The starting design is a 64-residue minibinder that lays its second and third helices, plus a trailing loop, against the tRNA-binding domain of the phenylalanine-tRNA ligase beta subunit from Mesoplasma florum.

The target sequence: SKLNTKLVIGHIEESDPIEGTKLKKTKTRIGENKYATILSTSRNIEEDKFAIVALPGAKLANGLELENREILGILSEGMFCGFNEIGLPNSVLTEDEQQDVYYIDSIYKNMDEMVGREIS

The starting binder: MSAEEIIRRIEEALKKMSAEEIKEFMRNIEGIDLSPKDKRRLFHLAVRYWLAKAFGLEPLPEEQ

Predicted structure:
Amino acid sequence: SKLNTKLVIGHIEESDPIEGTKLKKTKTRIGENKYATILSTSRNIEEDKFAIVALPGAKLANGLELENREILGILSEGMFCGFNEIGLPNSVLTEDEQQDVYYIDSIYKNMDEMVGREIS
Amino acid sequence: MSAEEIIRRIEEALKKMSAEEIKEFMRNIEGIDLSPKDKRRLFHLAVRYWLAKAFGLEPLPEEQ
């Protein structure tokens, strides 16, 4: 079978803190007209950023097998990836940088059109 | 050779590498004769090329 990690480019369109928690609830575009609600405790969640999103069924490089999870009554439909999740050696970075969501730089053409593209 | 020249030569090599080759290069960054700051700079440069290969992204032309 193919090595399908179910990692796609996503665009964080909205992010709202959940009061009383360290969670943020995001509305993240993961395809042309496809959206996912993704809950995250990452310290660097930021609106209007492009990220690598692991979708349910993903087997991440750190061994995690992602499934939908309900947290505080909200279904979380994905996970934002840092370098450990995508399997890039990163020992030169600080621990915080290793834990952060990796955001795709604004140096690439047509990023809105790339939303939903799967890693190959 | 200066750090800038080393990094520029490595960037030219990265352009020719596959995603898998870039990942292997990244395992070896610690051994390169560069300061920690320059190693982090090199790491982020490698990620840029890895991403382009892994997702088929096209970089914008350099302006400088």

Plausible as they may look, the structures and binding effects described here are all computed, not measured.

The binder's second helix runs along a target loop carrying L88, P89 and V92. Its third helix sets F43, V47, W50, L51 and F55 against a largely hydrophobic surface, and its tail rests L57 and L60 beside target Y108. Each round makes one or two substitutions in the template, meaning the best binder so far.

What's the likely effect of F55->S with L60->F? Likely a loss in binding. Binder F55 nestles among target V8, I9, I52 and I119, a patch that a small, polar serine hardly reaches. Binder F60 loses leucine's backbone hydrogen bond with target I107, and the whole binder shifts. Either substitution could be responsible.

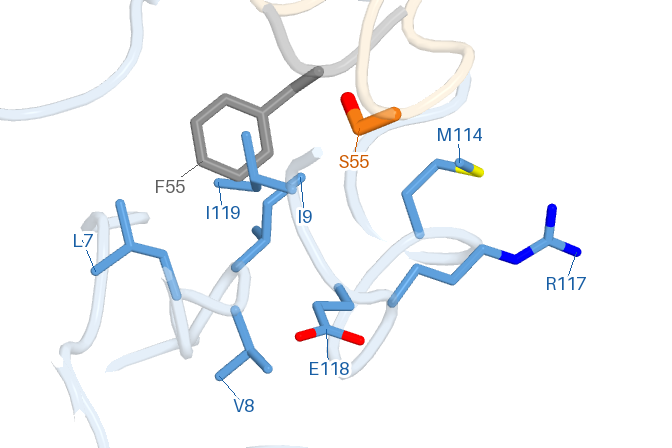
F55->S near target V8, I9 and I119, with the old side chain in gray, the new one in orange and target residues in blue. The close-ups each come from a single predicted structure, whose polar contacts are dashed; the text counts only contacts that most of the models share.

Does H44->Y with L51->I strengthen or weaken the complex? It is predicted to strengthen it. Binder H44 only grazes target L93, whereas the longer tyrosine lies against F83 and L93 and hydrogen-bonds to E97. Binder I51 keeps target Y102 and Y108 but lets go of I104. The tyrosine's contacts are suggestive, though neither change is tested alone. Both enter the template.

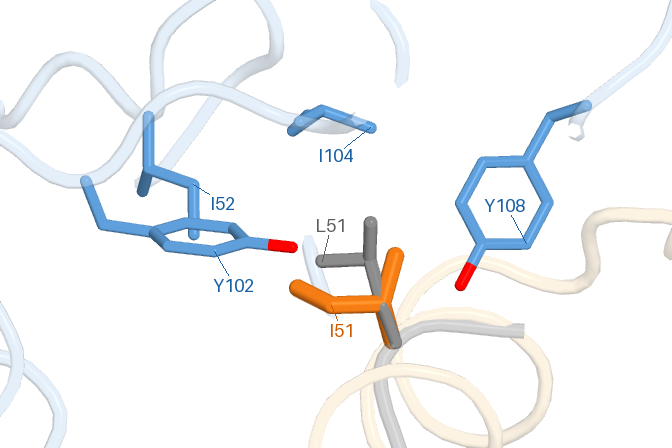
L51->I among target I52, Y102, I104 and Y108.

Is there any binding benefit from L57->E? None: it is a large predicted liability. Binder L57 sits against target I9, Y108 and M114, while glutamate only brushes Y108, and the binder moves. A charged group is probably a poor match for this greasy patch.

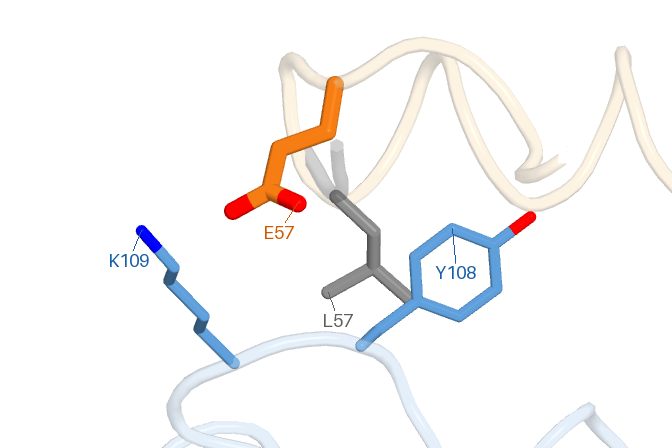
L57->E near target Y108 and K109, with the old binder overlaid on the new pose.

What's the verdict on K23->R? Favourable: predicted binding improves. Binder K23 simply leans on target L88. Arginine keeps that contact and hydrogen-bonds to the target backbone at I86 and G87, probably because its guanidinium group can serve several carbonyls at once. Binder E58 also gains a backbone hydrogen bond with target K109. R23 joins the template.

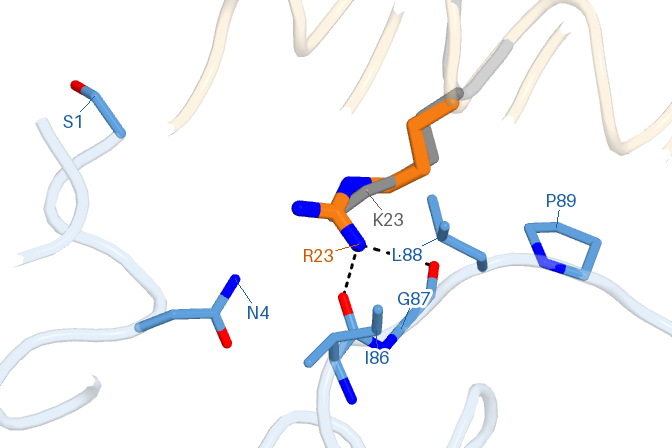
K23->R beside target I86, G87 and L88.

Which way does binding move with W50->M and L57->Q? Sharply downward, in the prediction. Binder W50 covers target I86, L88 and I119, but methionine finds no lasting contact. Binder Q57 trades leucine's hydrophobic packing for a hydrogen bond to the backbone of target K109. The pose shifts and binder R23 loses its hydrogen bonds, plausibly because two nonpolar anchors go at once.

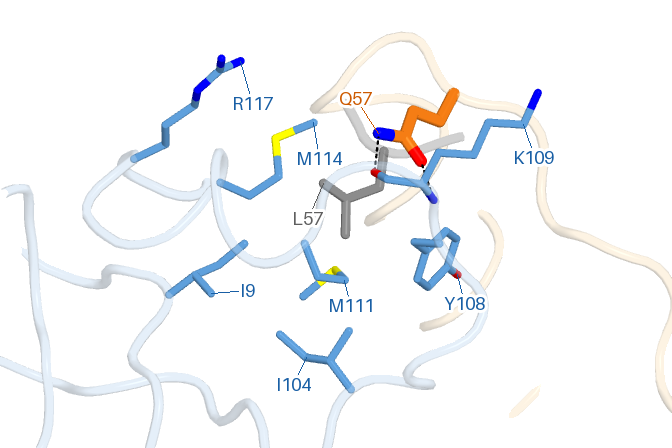
L57->Q amid target I9, Y108, K109 and M114.

Would I51->R make the binder better? Probably not; predicted binding looks unchanged. Arginine swaps isoleucine's packing against target Y102 and Y108 for a hydrogen bond to Y102 and contact with I104, while binder R48 loses its hold on target I107 and Y108. Gains and losses seem to cancel, and the template keeps I51.

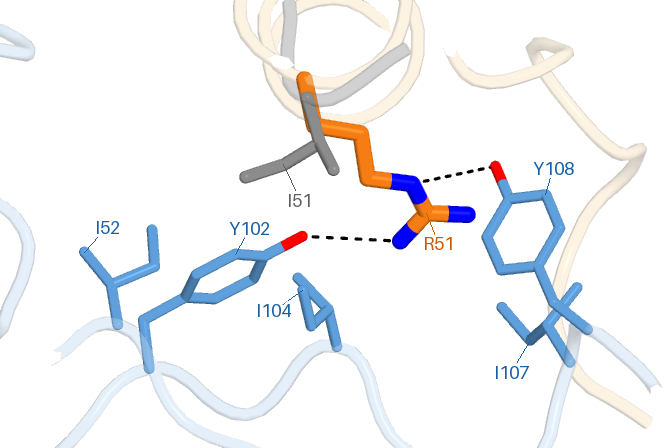
I51->R beside target Y102, I104 and Y108.

What should we expect from M26->L with E30->P? Likely a gain in binding. Binder L26 touches target L88 and P89, just as methionine does. Binder P30 stays on target V92 but gives up glutamate's hydrogen bond to S91. These local contacts don't explain the gain, although farther off binder I51 picks up target I52 and I104, and binder Y44 renews its bond to target E97. Both substitutions are carried forward.

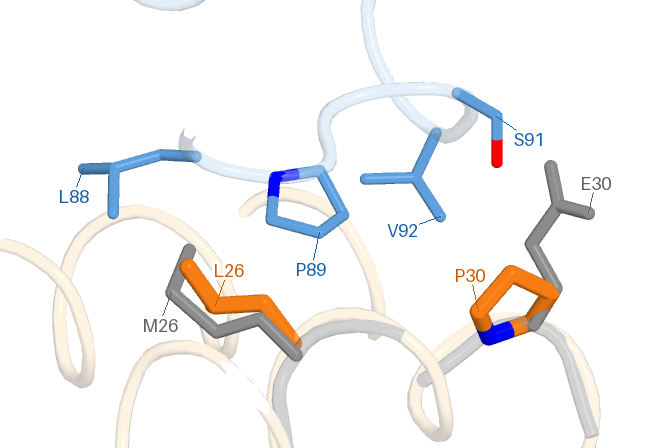
M26->L and E30->P along target L88, P89, S91 and V92.

Is the complex stronger or weaker with R23->E and F43->K? Much weaker, by prediction. Glutamate cannot donate the hydrogen bonds that binder R23 gives the target backbone. Binder K43 forms a salt bridge with target E97 but abandons the phenyl ring's contacts with F83 and N90. The new charge pair apparently cannot cover the combined losses.

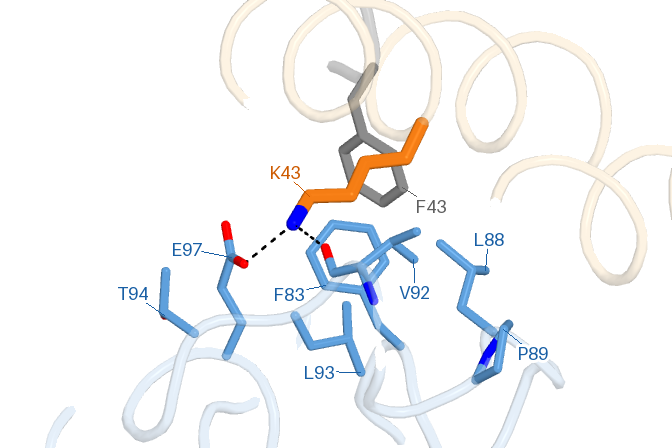
F43->K near target F83, V92, L93 and E97.

Does binding benefit from L26->W? No, it is predicted to suffer badly. Binder L26 touches both target L88 and P89, but tryptophan keeps only L88. Binder R27 and P30 also come away from target P89 and V92, respectively, suggesting that the bulky ring props the helix off this loop.

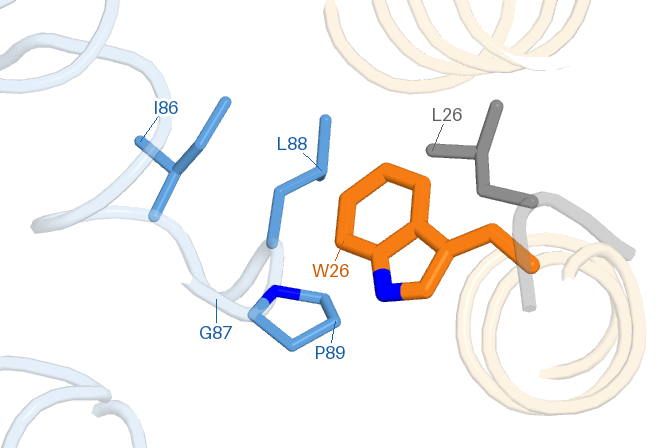
L26->W next to target L88 and P89.

How does A52->I fare? Neutrally, with predicted binding about the same. Alanine and isoleucine alike only skim target Y108, so the added bulk seems to find little to grip. The template keeps A52.

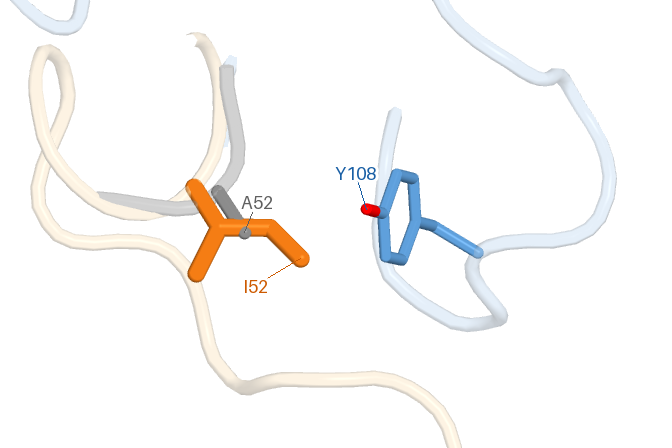
A52->I beside target Y108.

In which direction do R23->W and R40->A take binding? Steeply down, according to the prediction. Binder W23 reaches target L3, A61 and I86 but lacks arginine's hydrogen bonds to the backbone. Binder A40 cannot maintain the salt bridge that R40 now makes with target E97. Extra nonpolar contact appears a poor exchange for these polar links.

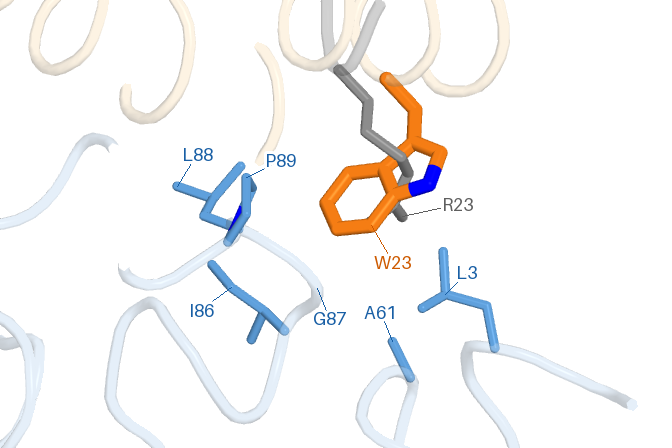
R23->W near target L3, A61 and I86.

Would L26->N with F55->M improve the binder? Probably not; it looks far worse. Binder N26 gains a backbone hydrogen bond to target N90 but leaves P89. Binder M55 settles against target I9, I104 and Y108, giving up the ring's packing on V8, I52 and I119. A flexible chain may be a poor stand-in for a broad ring, though the two effects can't be separated.

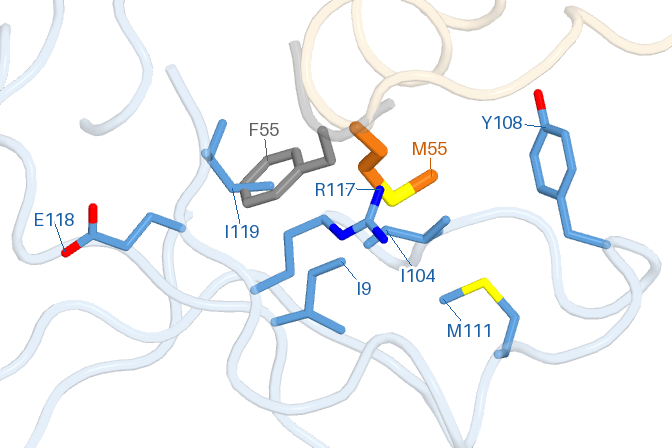
F55->M among target I9, I104, Y108 and R117.

What is G56->D likely to do to binding? Likely nothing much. This binder loop residue hydrogen-bonds to target R117 through its backbone, which aspartate does just as glycine does. No salt bridge appears despite the opposite charges, and G56 stays.

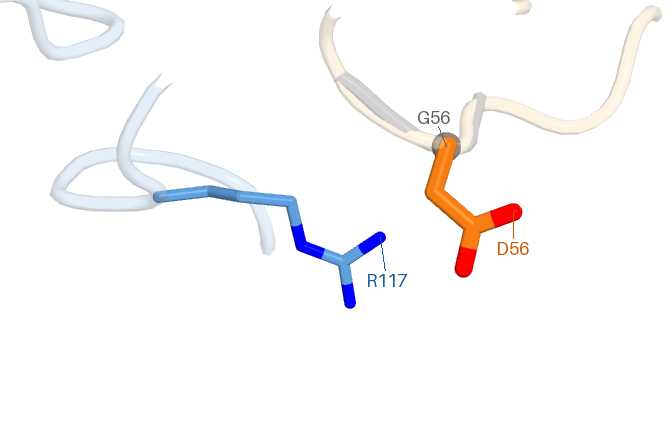
G56->D beside target R117.

Do R23->L and F43->V tighten or loosen the complex? They are predicted to loosen it. Binder L23 has no side-chain donors for the target backbone and scarcely meets target L88. Binder V43 still touches target V92 and L93 but seems too short to reach F83 and N90 as phenylalanine does. Both losses may contribute.

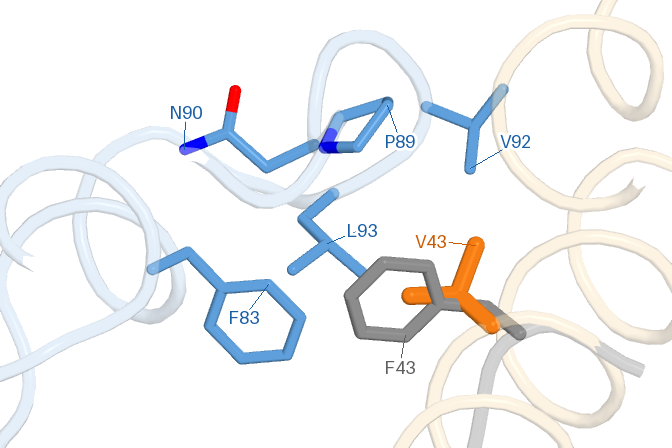
F43->V near target F83, N90, V92 and L93.

Any binding benefit from A52->S with E58->Q? No predicted benefit, and no harm. Binder position 52 remains on the fringe of target Y108. Binder Q58 drops the backbone hydrogen bond with target K109, which suggests that this link is dispensable. Neither substitution is kept.

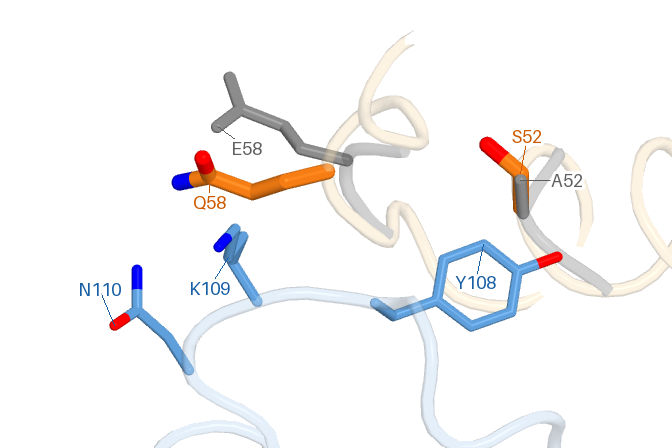
E58->Q and A52->S near target Y108, K109 and N110.

What's the verdict on R40->E with Y44->L? Very unfavourable, with much weaker predicted binding. In the template, binder R40 and Y44 both engage target E97. Glutamate replaces the salt bridge with a like charge that probably repels, and leucine loses tyrosine's hydrogen bond and most of its packing. Binder R23 also lets go of the target loop.

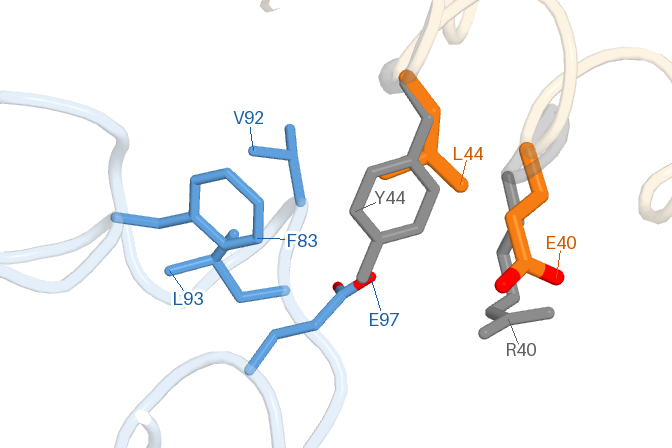
Y44->L and R40->E facing target F83, L93 and E97.

Which way does R23->Q move binding? Neither way, in the prediction. Glutamine loses arginine's bond to target I86 but still donates one to the G87 backbone and rests on L88. A neutral donor seems to be enough here, though the template retains R23.

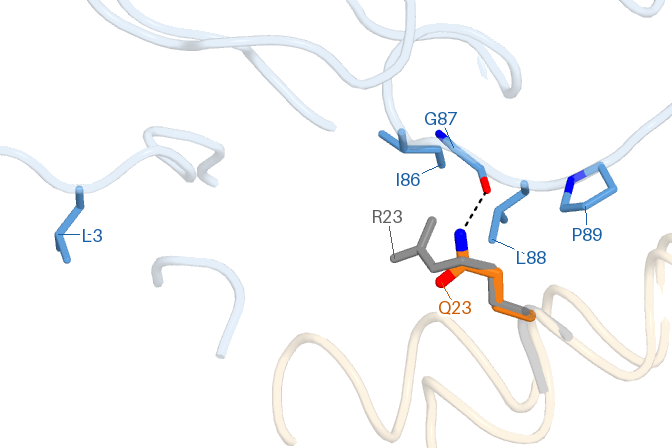
R23->Q beside target I86, G87 and L88.

Would L26->Y with L60->I make a better binder? Probably not; it looks much worse. Binder I60 preserves leucine's contacts with target I107, Y108 and K109. Binder Y26 moves from target P89 to N90, and binder R27 loses P89 too. The resemblance to L26->W points toward ring bulk at position 26, without clearing the other substitution.

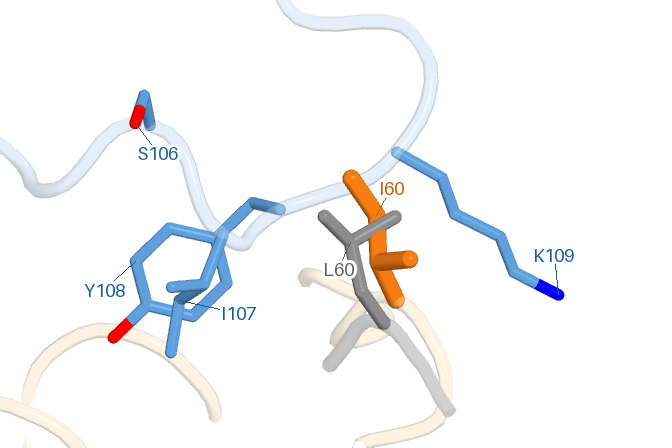
L60->I alongside target I107, Y108 and K109.

What's the likely effect of L26->M with W50->F? Likely no real change in binding. Binder M26 holds target L88 and P89 as leucine does. Binder F50 keeps target L88 but loses I52, I86 and I119, and binder Y44 loses its bond to target E97. The contacts don't explain why this costs so little. The template stands.

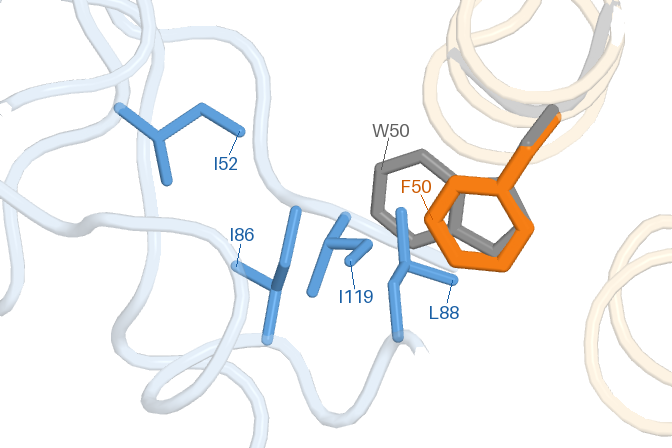
W50->F near target I52, I86, L88 and I119.

The best design overall combines K23->R, M26->L, E30->P, H44->Y and L51->I. It is predicted to bind far better than the starting design, and its interface is modelled with confidence.

Its sequence: MSAEEIIRRIEEALKKMSAEEIREFLRNIPGIDLSPKDKRRLFYLAVRYWIAKAFGLEPLPEEQ

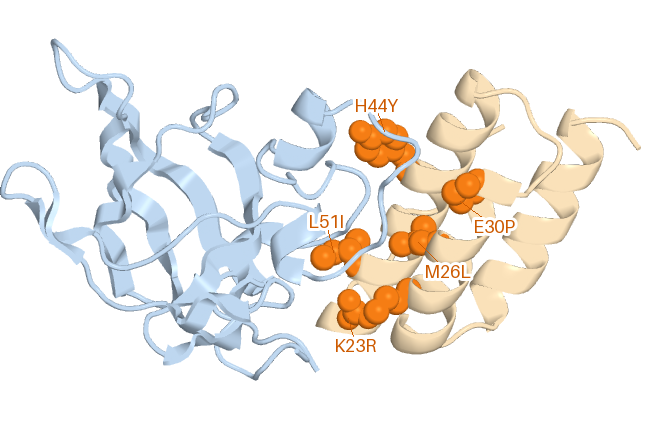
The final complex, with the target in pale blue, the binder in pale orange and side chains that differ from the start as orange spheres.

So what does this target want from a binder? The predictions favour well-fitted hydrophobic side chains along the third helix and tail: binder F43 against target F83, V92 and L93, binder F55 among target V8, I9 and I119, and binder L57 on target Y108 and M114. The case is cleanest for L57, since the two phenylalanines are only ever replaced alongside another residue. Binder position 50 seems to want an aromatic ring, either tryptophan or phenylalanine.

Around that core, the predictions favour a long hydrogen-bond donor, arginine or glutamine, at binder position 23 to meet the target backbone near G87. They also favour a medium-sized nonpolar residue, leucine or methionine, at binder position 26 against target L88 and P89. Binder R40 and Y44 together suit target E97 and its hydrophobic neighbours. There is more freedom at binder positions 51, 52, 56 and 58, at least for the substitutions tried.

The predictions argue against large rings at binder position 26, polar side chains in place of the binder's hydrophobic anchors at 43, 55 and 57, and a negative charge facing target E97. In these models, a new hydrogen bond or salt bridge does not rescue a design that gives up the packing of those anchors.